Mutational analysis of an antibody Fv against a thioredoxin-like protein

The target was a thioredoxin-like fold domain-containing protein from Candidatus Pelagibacteraceae.

Target sequence: MKTILLLFLLNNKTIAIELNSHTIGRENSAISIEIFSSFTCPYCAKLHLNILPDLIKKYTDTGRAKITLKDFPLDLAALNASKIEKCIPVKNKLKFHDTIYLQQSEWASGSSIEEINQKLKKISSDLGISNEIFNSCLNDPKNEEFVLQTRIEAQKKFNINATPTIVINNKNITEIIQSLLFLNI

Starting Fv, numbered sequentially along each chain: VH: EVQLVQSGAEVKEPGSSVKVSCKASGGTLDEYYTSWVRQAPGQGLEWMGVIIPFFDDENYAQKFQGRVTITADESTTTVYMELSSLRSDDTALYYCARRSMFGTRGGPPGSAFEPWGQGTLVTVSS VL: AIRMTQSPSSLSASVGDRVTITCRASQSIFLFLNWYQQKPGKAPKVLIYGASNLASGVPSRFSGSGSGTDFTLTISRLQPEDFATYYCQQIFFYSGSFGGGTKVEIK

All structures and binding outcomes described here were predicted by computation, and none was measured.

In round 1, the variant with light-chain F30→W and Y94→F was predicted to bind far less tightly than its parent, the starting design. F30 had rested against target P42, Y43 and K46, while Y94 had touched target L74 and hydrogen-bonded to R151. Phenylalanine lacks the hydroxyl for that bond and tryptophan may have crowded its site, but the variant could not be placed reliably on the target.

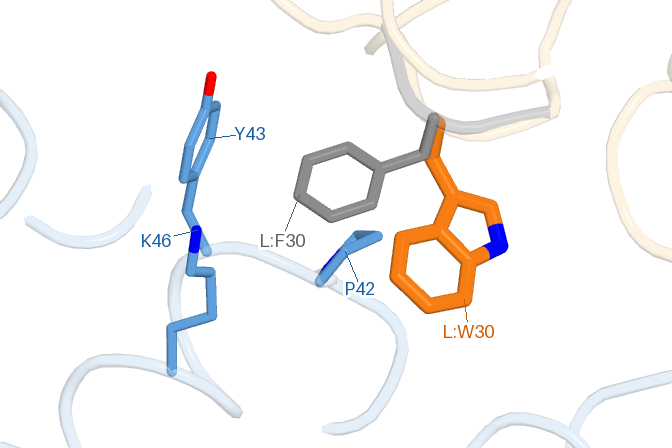
Light-chain F30→W overlaid on the parent's pose near target P42, Y43 and K46, with the old side chain gray, the new one orange and target residues blue. In every panel, a dashed line is a polar contact in that particular model; some don't hold up in repeat predictions, and the text doesn't count them.

Round 2 combined heavy-chain G103→P with light-chain F32→W and Y94→R, a large predicted downgrade. G103 had grazed target G110 and I116, and F32 had lain against target P42. No dependable pose emerged. Proline may have distorted CDR-H3, or arginine may have been repelled by target R151.

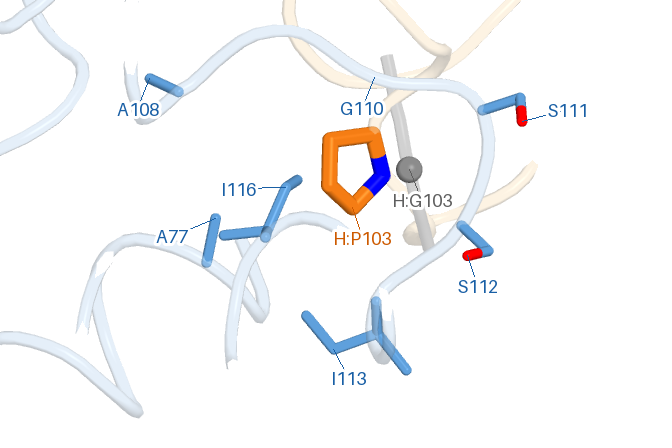
Heavy-chain G103→P overlaid on the parent's pose near target G110, I113 and I116.

In round 3, heavy-chain F55→I and G107→L with light-chain Y94→T caused a steep loss of predicted affinity. F55 had covered target P73, L74, D75, L148 and R151, whereas G107 had only brushed target A108. Isoleucine may be a poor substitute for that flat ring, although the variant's placement was too uncertain to tell.

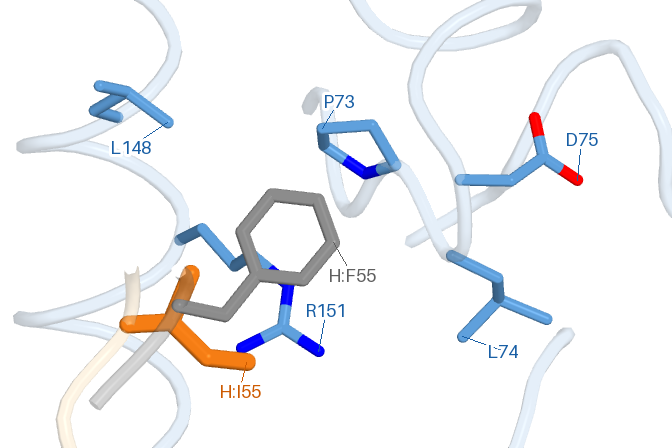
Heavy-chain F55→I overlaid on the parent's pose among target P73, L74, D75, L148 and R151.

For round 4, heavy-chain T104→D with light-chain S28→T, the computed verdict was strongly destabilizing for binding. T104 had scarcely reached target G110, and S28 had made a backbone hydrogen bond with target Y43. The variant had no reliable pose, and these sparse contacts did not explain the loss.

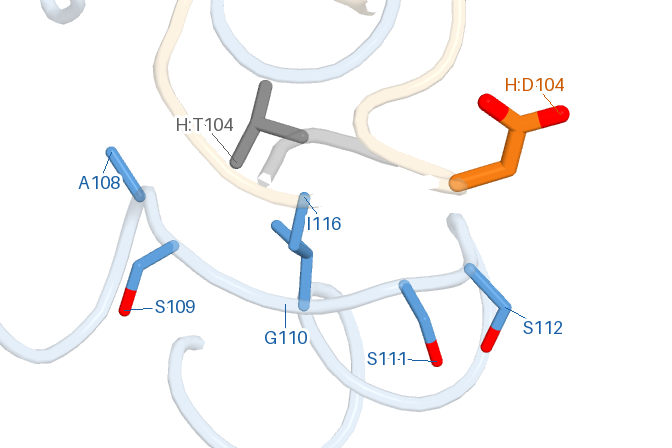
Heavy-chain T104→D overlaid on the parent's pose beside target S109, G110 and S111.

The round 5 variant, heavy-chain T104→R with light-chain F32→L, was expected to bind much more weakly than the parent. Its position on the target was unresolved. Aromatic rings stack well on proline, so removing F32 from target P42 may have been costly, though the bulky arginine could also have contributed.

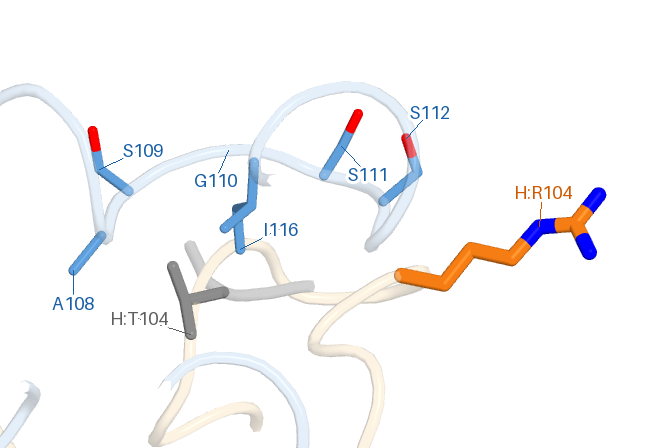
Heavy-chain T104→R overlaid on the parent's pose beside target S109, G110 and S111.

Round 6 paired heavy-chain F102→L with light-chain Y94→I, a predicted upgrade that became the new parent. L102 kept the contact with target I113 and added L76. I94 gave up the bond to target R151 but stayed on L74, and it met target N161 through both packing and a hydrogen bond between backbones. Heavy-chain D56 also reached target I152. The smaller aliphatic side chains may have let the loops settle closer.

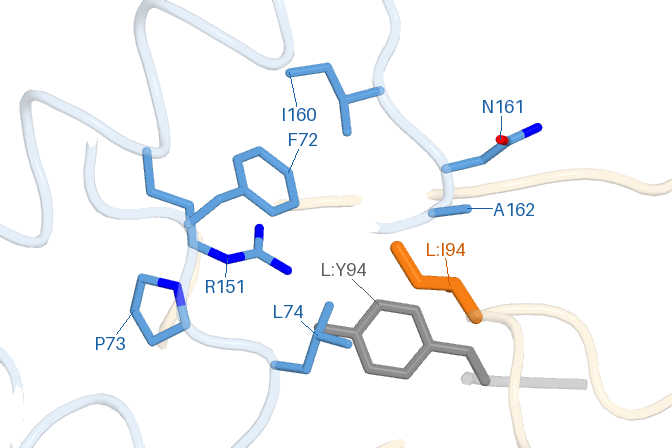
Light-chain Y94→I with target L74, R151 and N161.

In round 7, heavy-chain D57→S, G103→S and T104→Q lowered predicted affinity sharply. D57 had formed a salt bridge with target R151 and leaned on Q155, while the other two residues had made only glancing contacts. Losing the charge pair was a plausible cause, but no trustworthy pose was available to confirm it.

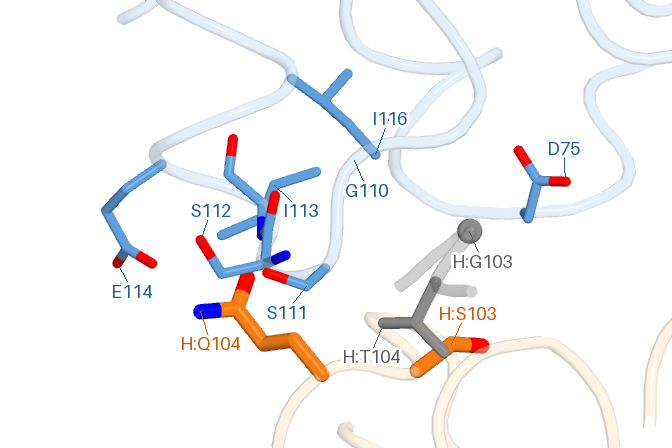
Heavy-chain G103→S and T104→Q overlaid on the parent's pose near target D75, G110, S111 and I116.

Round 8, heavy-chain R105→N with light-chain I94→A, was computed to destabilize binding severely. R105 had lain against target S111, whereas N105 merely skimmed target T40, A108 and S109. A94 held neither target L74 nor N161, probably because it was too short. Light-chain F93 gained target T163, but heavy-chain D56 lost target I152.

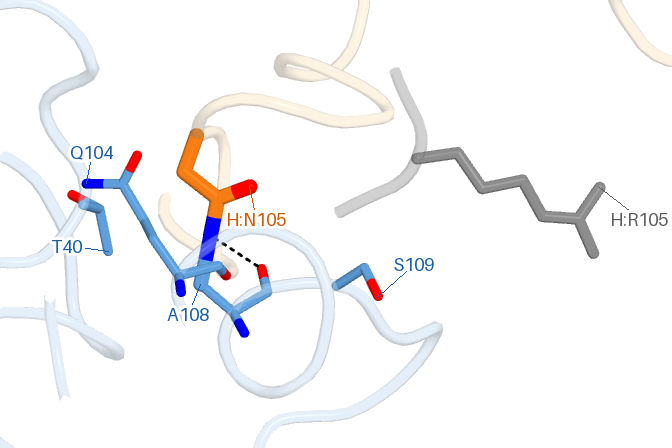
Heavy-chain R105→N near target T40, A108 and S109, with the parent overlaid on the new pose.

In round 9, the variant with heavy-chain M101→L and R105→L was predicted to bind more tightly and replaced the parent. L101 remained on target L76, though without the earlier backbone hydrogen bond. Position 105 moved from target S111 to P42, and heavy-chain N59 picked up target N161. Leucine plausibly suited the nonpolar proline ring, but neither mutation was tested alone.

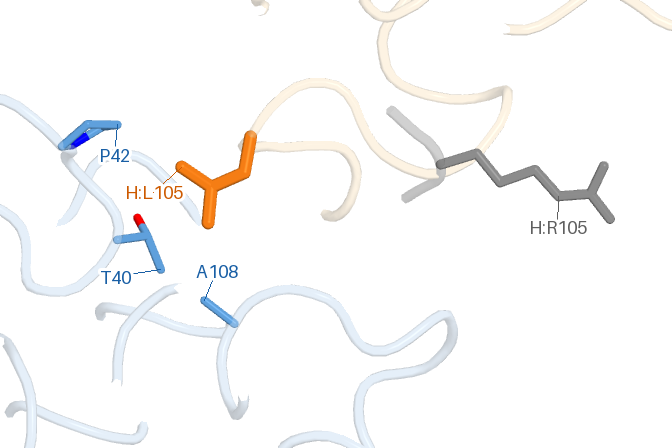
Heavy-chain R105→L near target T40, P42 and A108, with the parent overlaid on the new pose.

Round 10 introduced heavy-chain Y33→R, D56→E and T104→Q, a modelled upgrade that was carried forward. R33 preserved the hydrogen bond to the backbone of target L74. E56 stayed on target I152 but lacked the salt bridge D56 had made with target K156, and position 104 had no steady contact before or after. These contacts did not account for the gain.

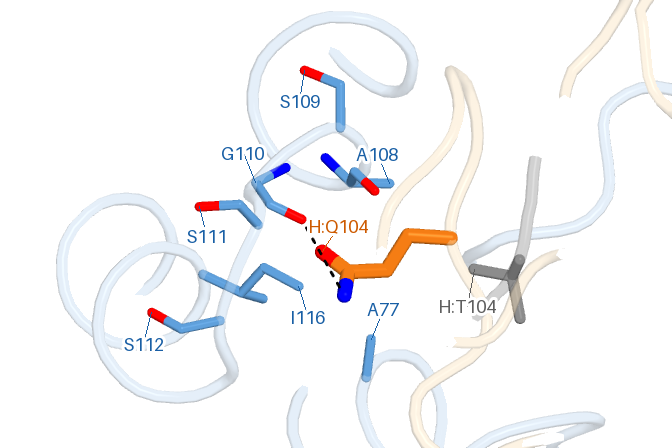
Heavy-chain T104→Q near target S109, G110 and S111.

With heavy-chain R33→M and L101→F in round 11, much predicted affinity was lost. F101 reproduced leucine's contacts with target D75 and L76, but M33, whose side chain has no donor, lost the hydrogen bond to target L74. Heavy-chain F54, E56 and N59 also let go of target L76, I152 and N161, respectively. The bond from position 33 may therefore have helped seat CDR-H2.

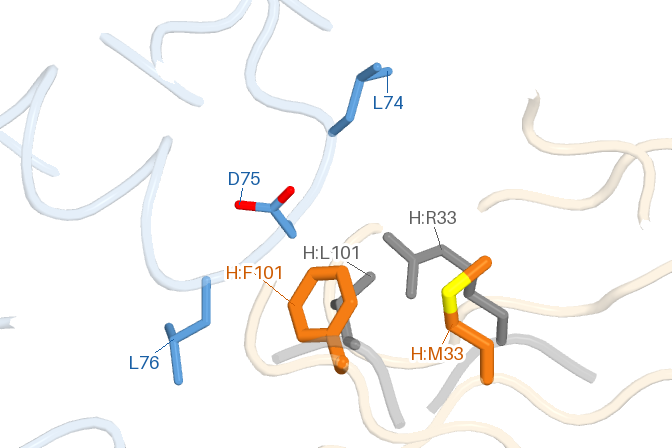
Heavy-chain L101→F and R33→M with target L74, D75 and L76.

For round 12, heavy-chain F55→Y with light-chain Q27→N, the predicted verdict was highly destabilizing. Y55 hydrogen-bonded to the backbone of target D75 but no longer packed against L74 or D75. The pose shifted, and heavy-chain N59 lost target N161. Position 27 had no steady contact in either design, which suggested that the added hydroxyl fitted poorly.

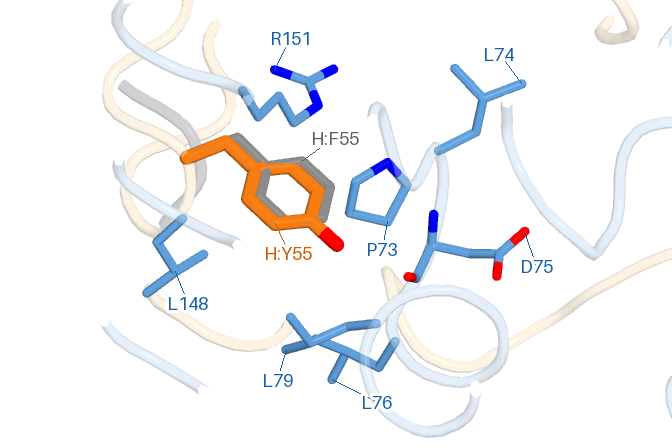
Heavy-chain F55→Y among target P73, L74, D75, L148 and R151.

The round 13 variant, heavy-chain D57→N with light-chain F92→W, was expected to bind far less tightly than the parent. Neutral N57 reduced the salt bridge with target R151 to a hydrogen bond and left Q155. W92 kept target Y43 but lost P42. Light-chain I94 lost target L74, and light-chain S28 traded its backbone bond with target Y43 for another hydrogen bond. Either lost charge or added bulk could have been responsible.

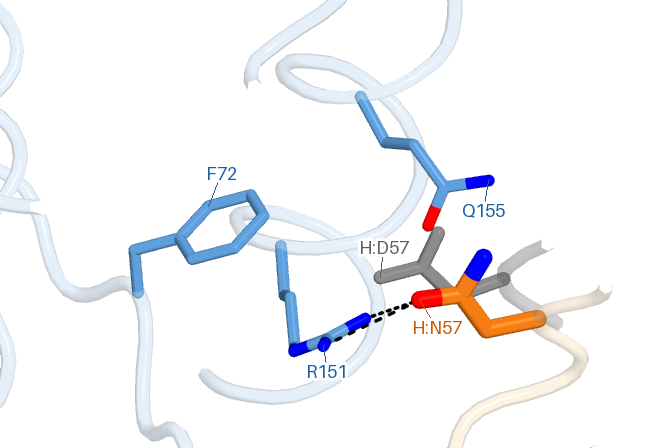
Heavy-chain D57→N with target F72, R151 and Q155.

Round 14, heavy-chain P109→S with light-chain F92→L, was a predicted upgrade and became the parent. L92 retained target P42 and Y43, and neighbouring F93 gained target Y43, perhaps because leucine left more room. P109 had hardly touched target S111 and the serine made no lasting contact, so any effect there was probably indirect.

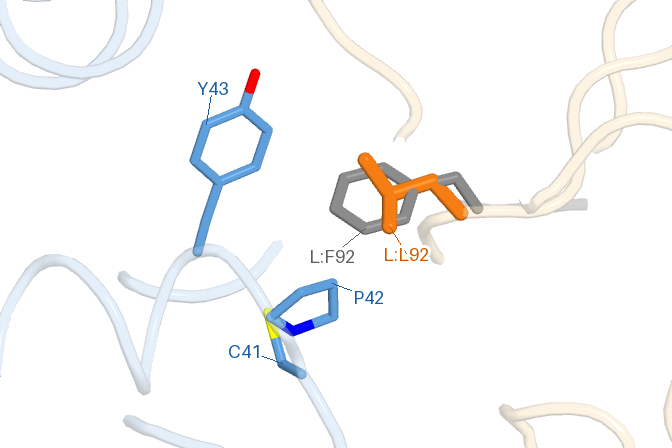
Light-chain F92→L with target C41, P42 and Y43.

In round 15, heavy-chain F55→Y with light-chain F32→W brought a large drop in computed affinity. W32 still met target P42, while Y55 again exchanged packing against target L74 and D75 for a hydrogen bond to the D75 backbone. The repetition implied that this site preferred a plain phenyl ring, although the tryptophan could not be cleared.

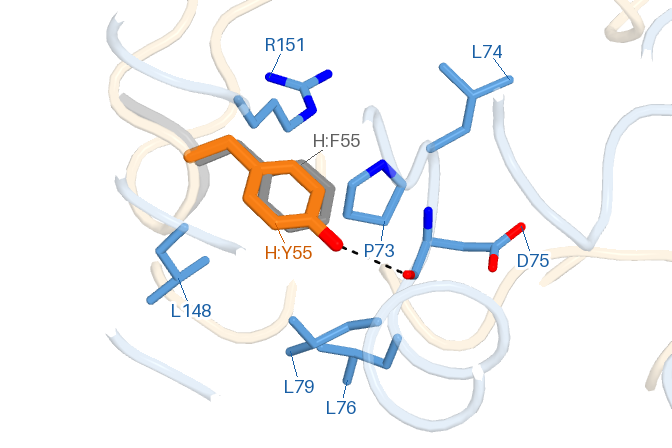
Heavy-chain F55→Y with target P73, L74, D75, L148 and R151.

Round 16 joined heavy-chain F54→Q and L101→F to light-chain F93→Y and was modelled as strongly destabilizing. In the parent, F54 had covered target L76, L79 and L148, L101 had held target D75 and L76, and F93 had touched target Y43 and A162. Polar glutamine probably suited the leucine cluster poorly, but the variant gave no credible pose and the effects could not be separated.

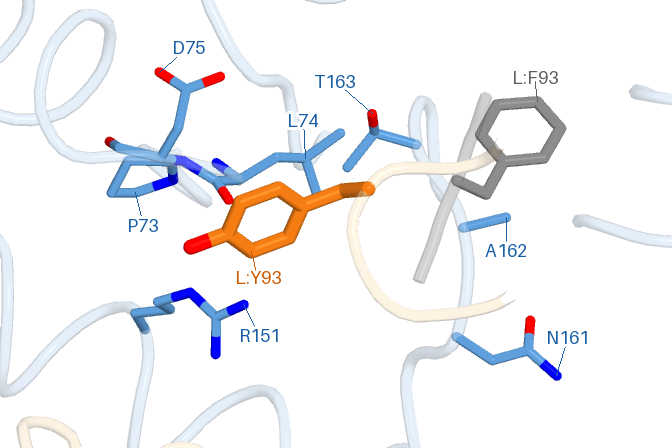
Light-chain F93→Y overlaid on the parent's pose near target L74, A162 and T163.

In round 17, the variant with heavy-chain F55→Y and light-chain F30→D was predicted to bind much less tightly than the parent. The Fv adopted a different pose, with Y55 against target P42, Q104 and S105. Position 30 left target P42, Y43 and K46 for L79 and L148, bringing the aspartate near the like-charged target E144. Adding polarity at both aromatic contacts had apparently undone the original arrangement.

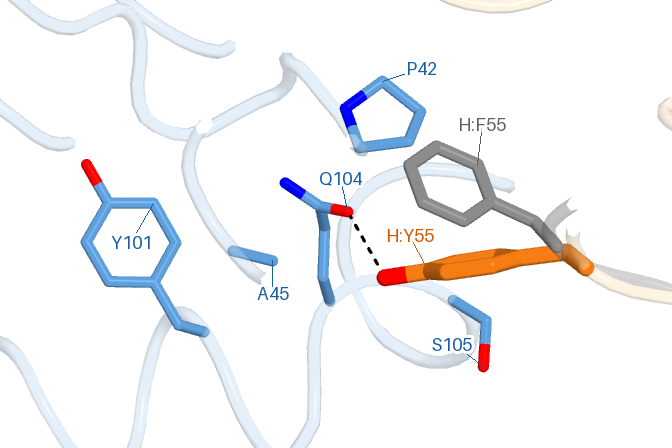
Heavy-chain F55→Y near target P42, Q104 and S105, with the parent overlaid on the new pose.

The best design came from round 14 and was predicted to bind far better than the start, with a confidently modelled interface. It carried heavy-chain Y33→R, D56→E, M101→L, F102→L, T104→Q, R105→L and P109→S, together with light-chain F92→L and Y94→I.

Final sequence: VH: EVQLVQSGAEVKEPGSSVKVSCKASGGTLDEYRTSWVRQAPGQGLEWMGVIIPFFEDENYAQKFQGRVTITADESTTTVYMELSSLRSDDTALYYCARRSLLGQLGGPSGSAFEPWGQGTLVTVSS VL: AIRMTQSPSSLSASVGDRVTITCRASQSIFLFLNWYQQKPGKAPKVLIYGASNLASGVPSRFSGSGSGTDFTLTISRLQPEDFATYYCQQILFISGSFGGGTKVEIK

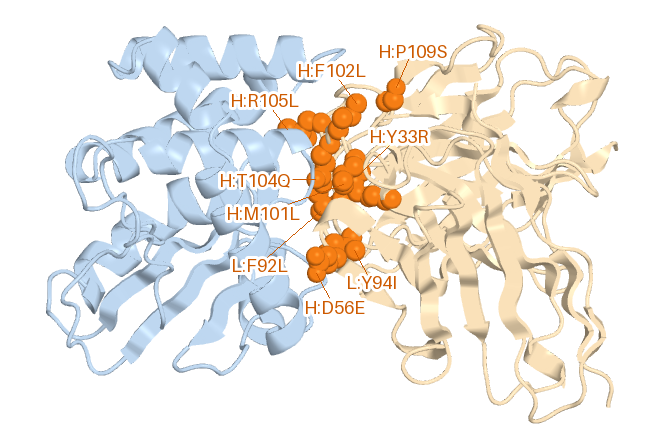
The final complex, with the target pale blue, the binder pale orange and side chains that differ from the start as orange spheres.

Because mutations always came in groups, the preferences at single positions remained inferences. On the heavy chain, the predictions favored phenylalanines at 54 and 55 over the patch formed by target P73, L74, L76, L79 and L148, with an acidic residue at 57 opposite target R151. They also favored a hydrogen-bond donor at 33 for the backbone of target L74, and leucines at 101 and 102, whose backbones bonded to those of target L76 and A77.

On the light chain, the predictions favored F30, F32, L92 and F93 around target P42 and Y43, and isoleucine at 94 spanning target L74 and N161. Medium-sized aliphatic replacements featured in most of the predicted gains. The changes to avoid, on this evidence, were tryptophan at light-chain 30, 32 or 92, alanine at light-chain 94, added polarity at light-chain 30 or heavy-chain 54 and 55, and removal of the charge at heavy-chain 57 or the donor at heavy-chain 33.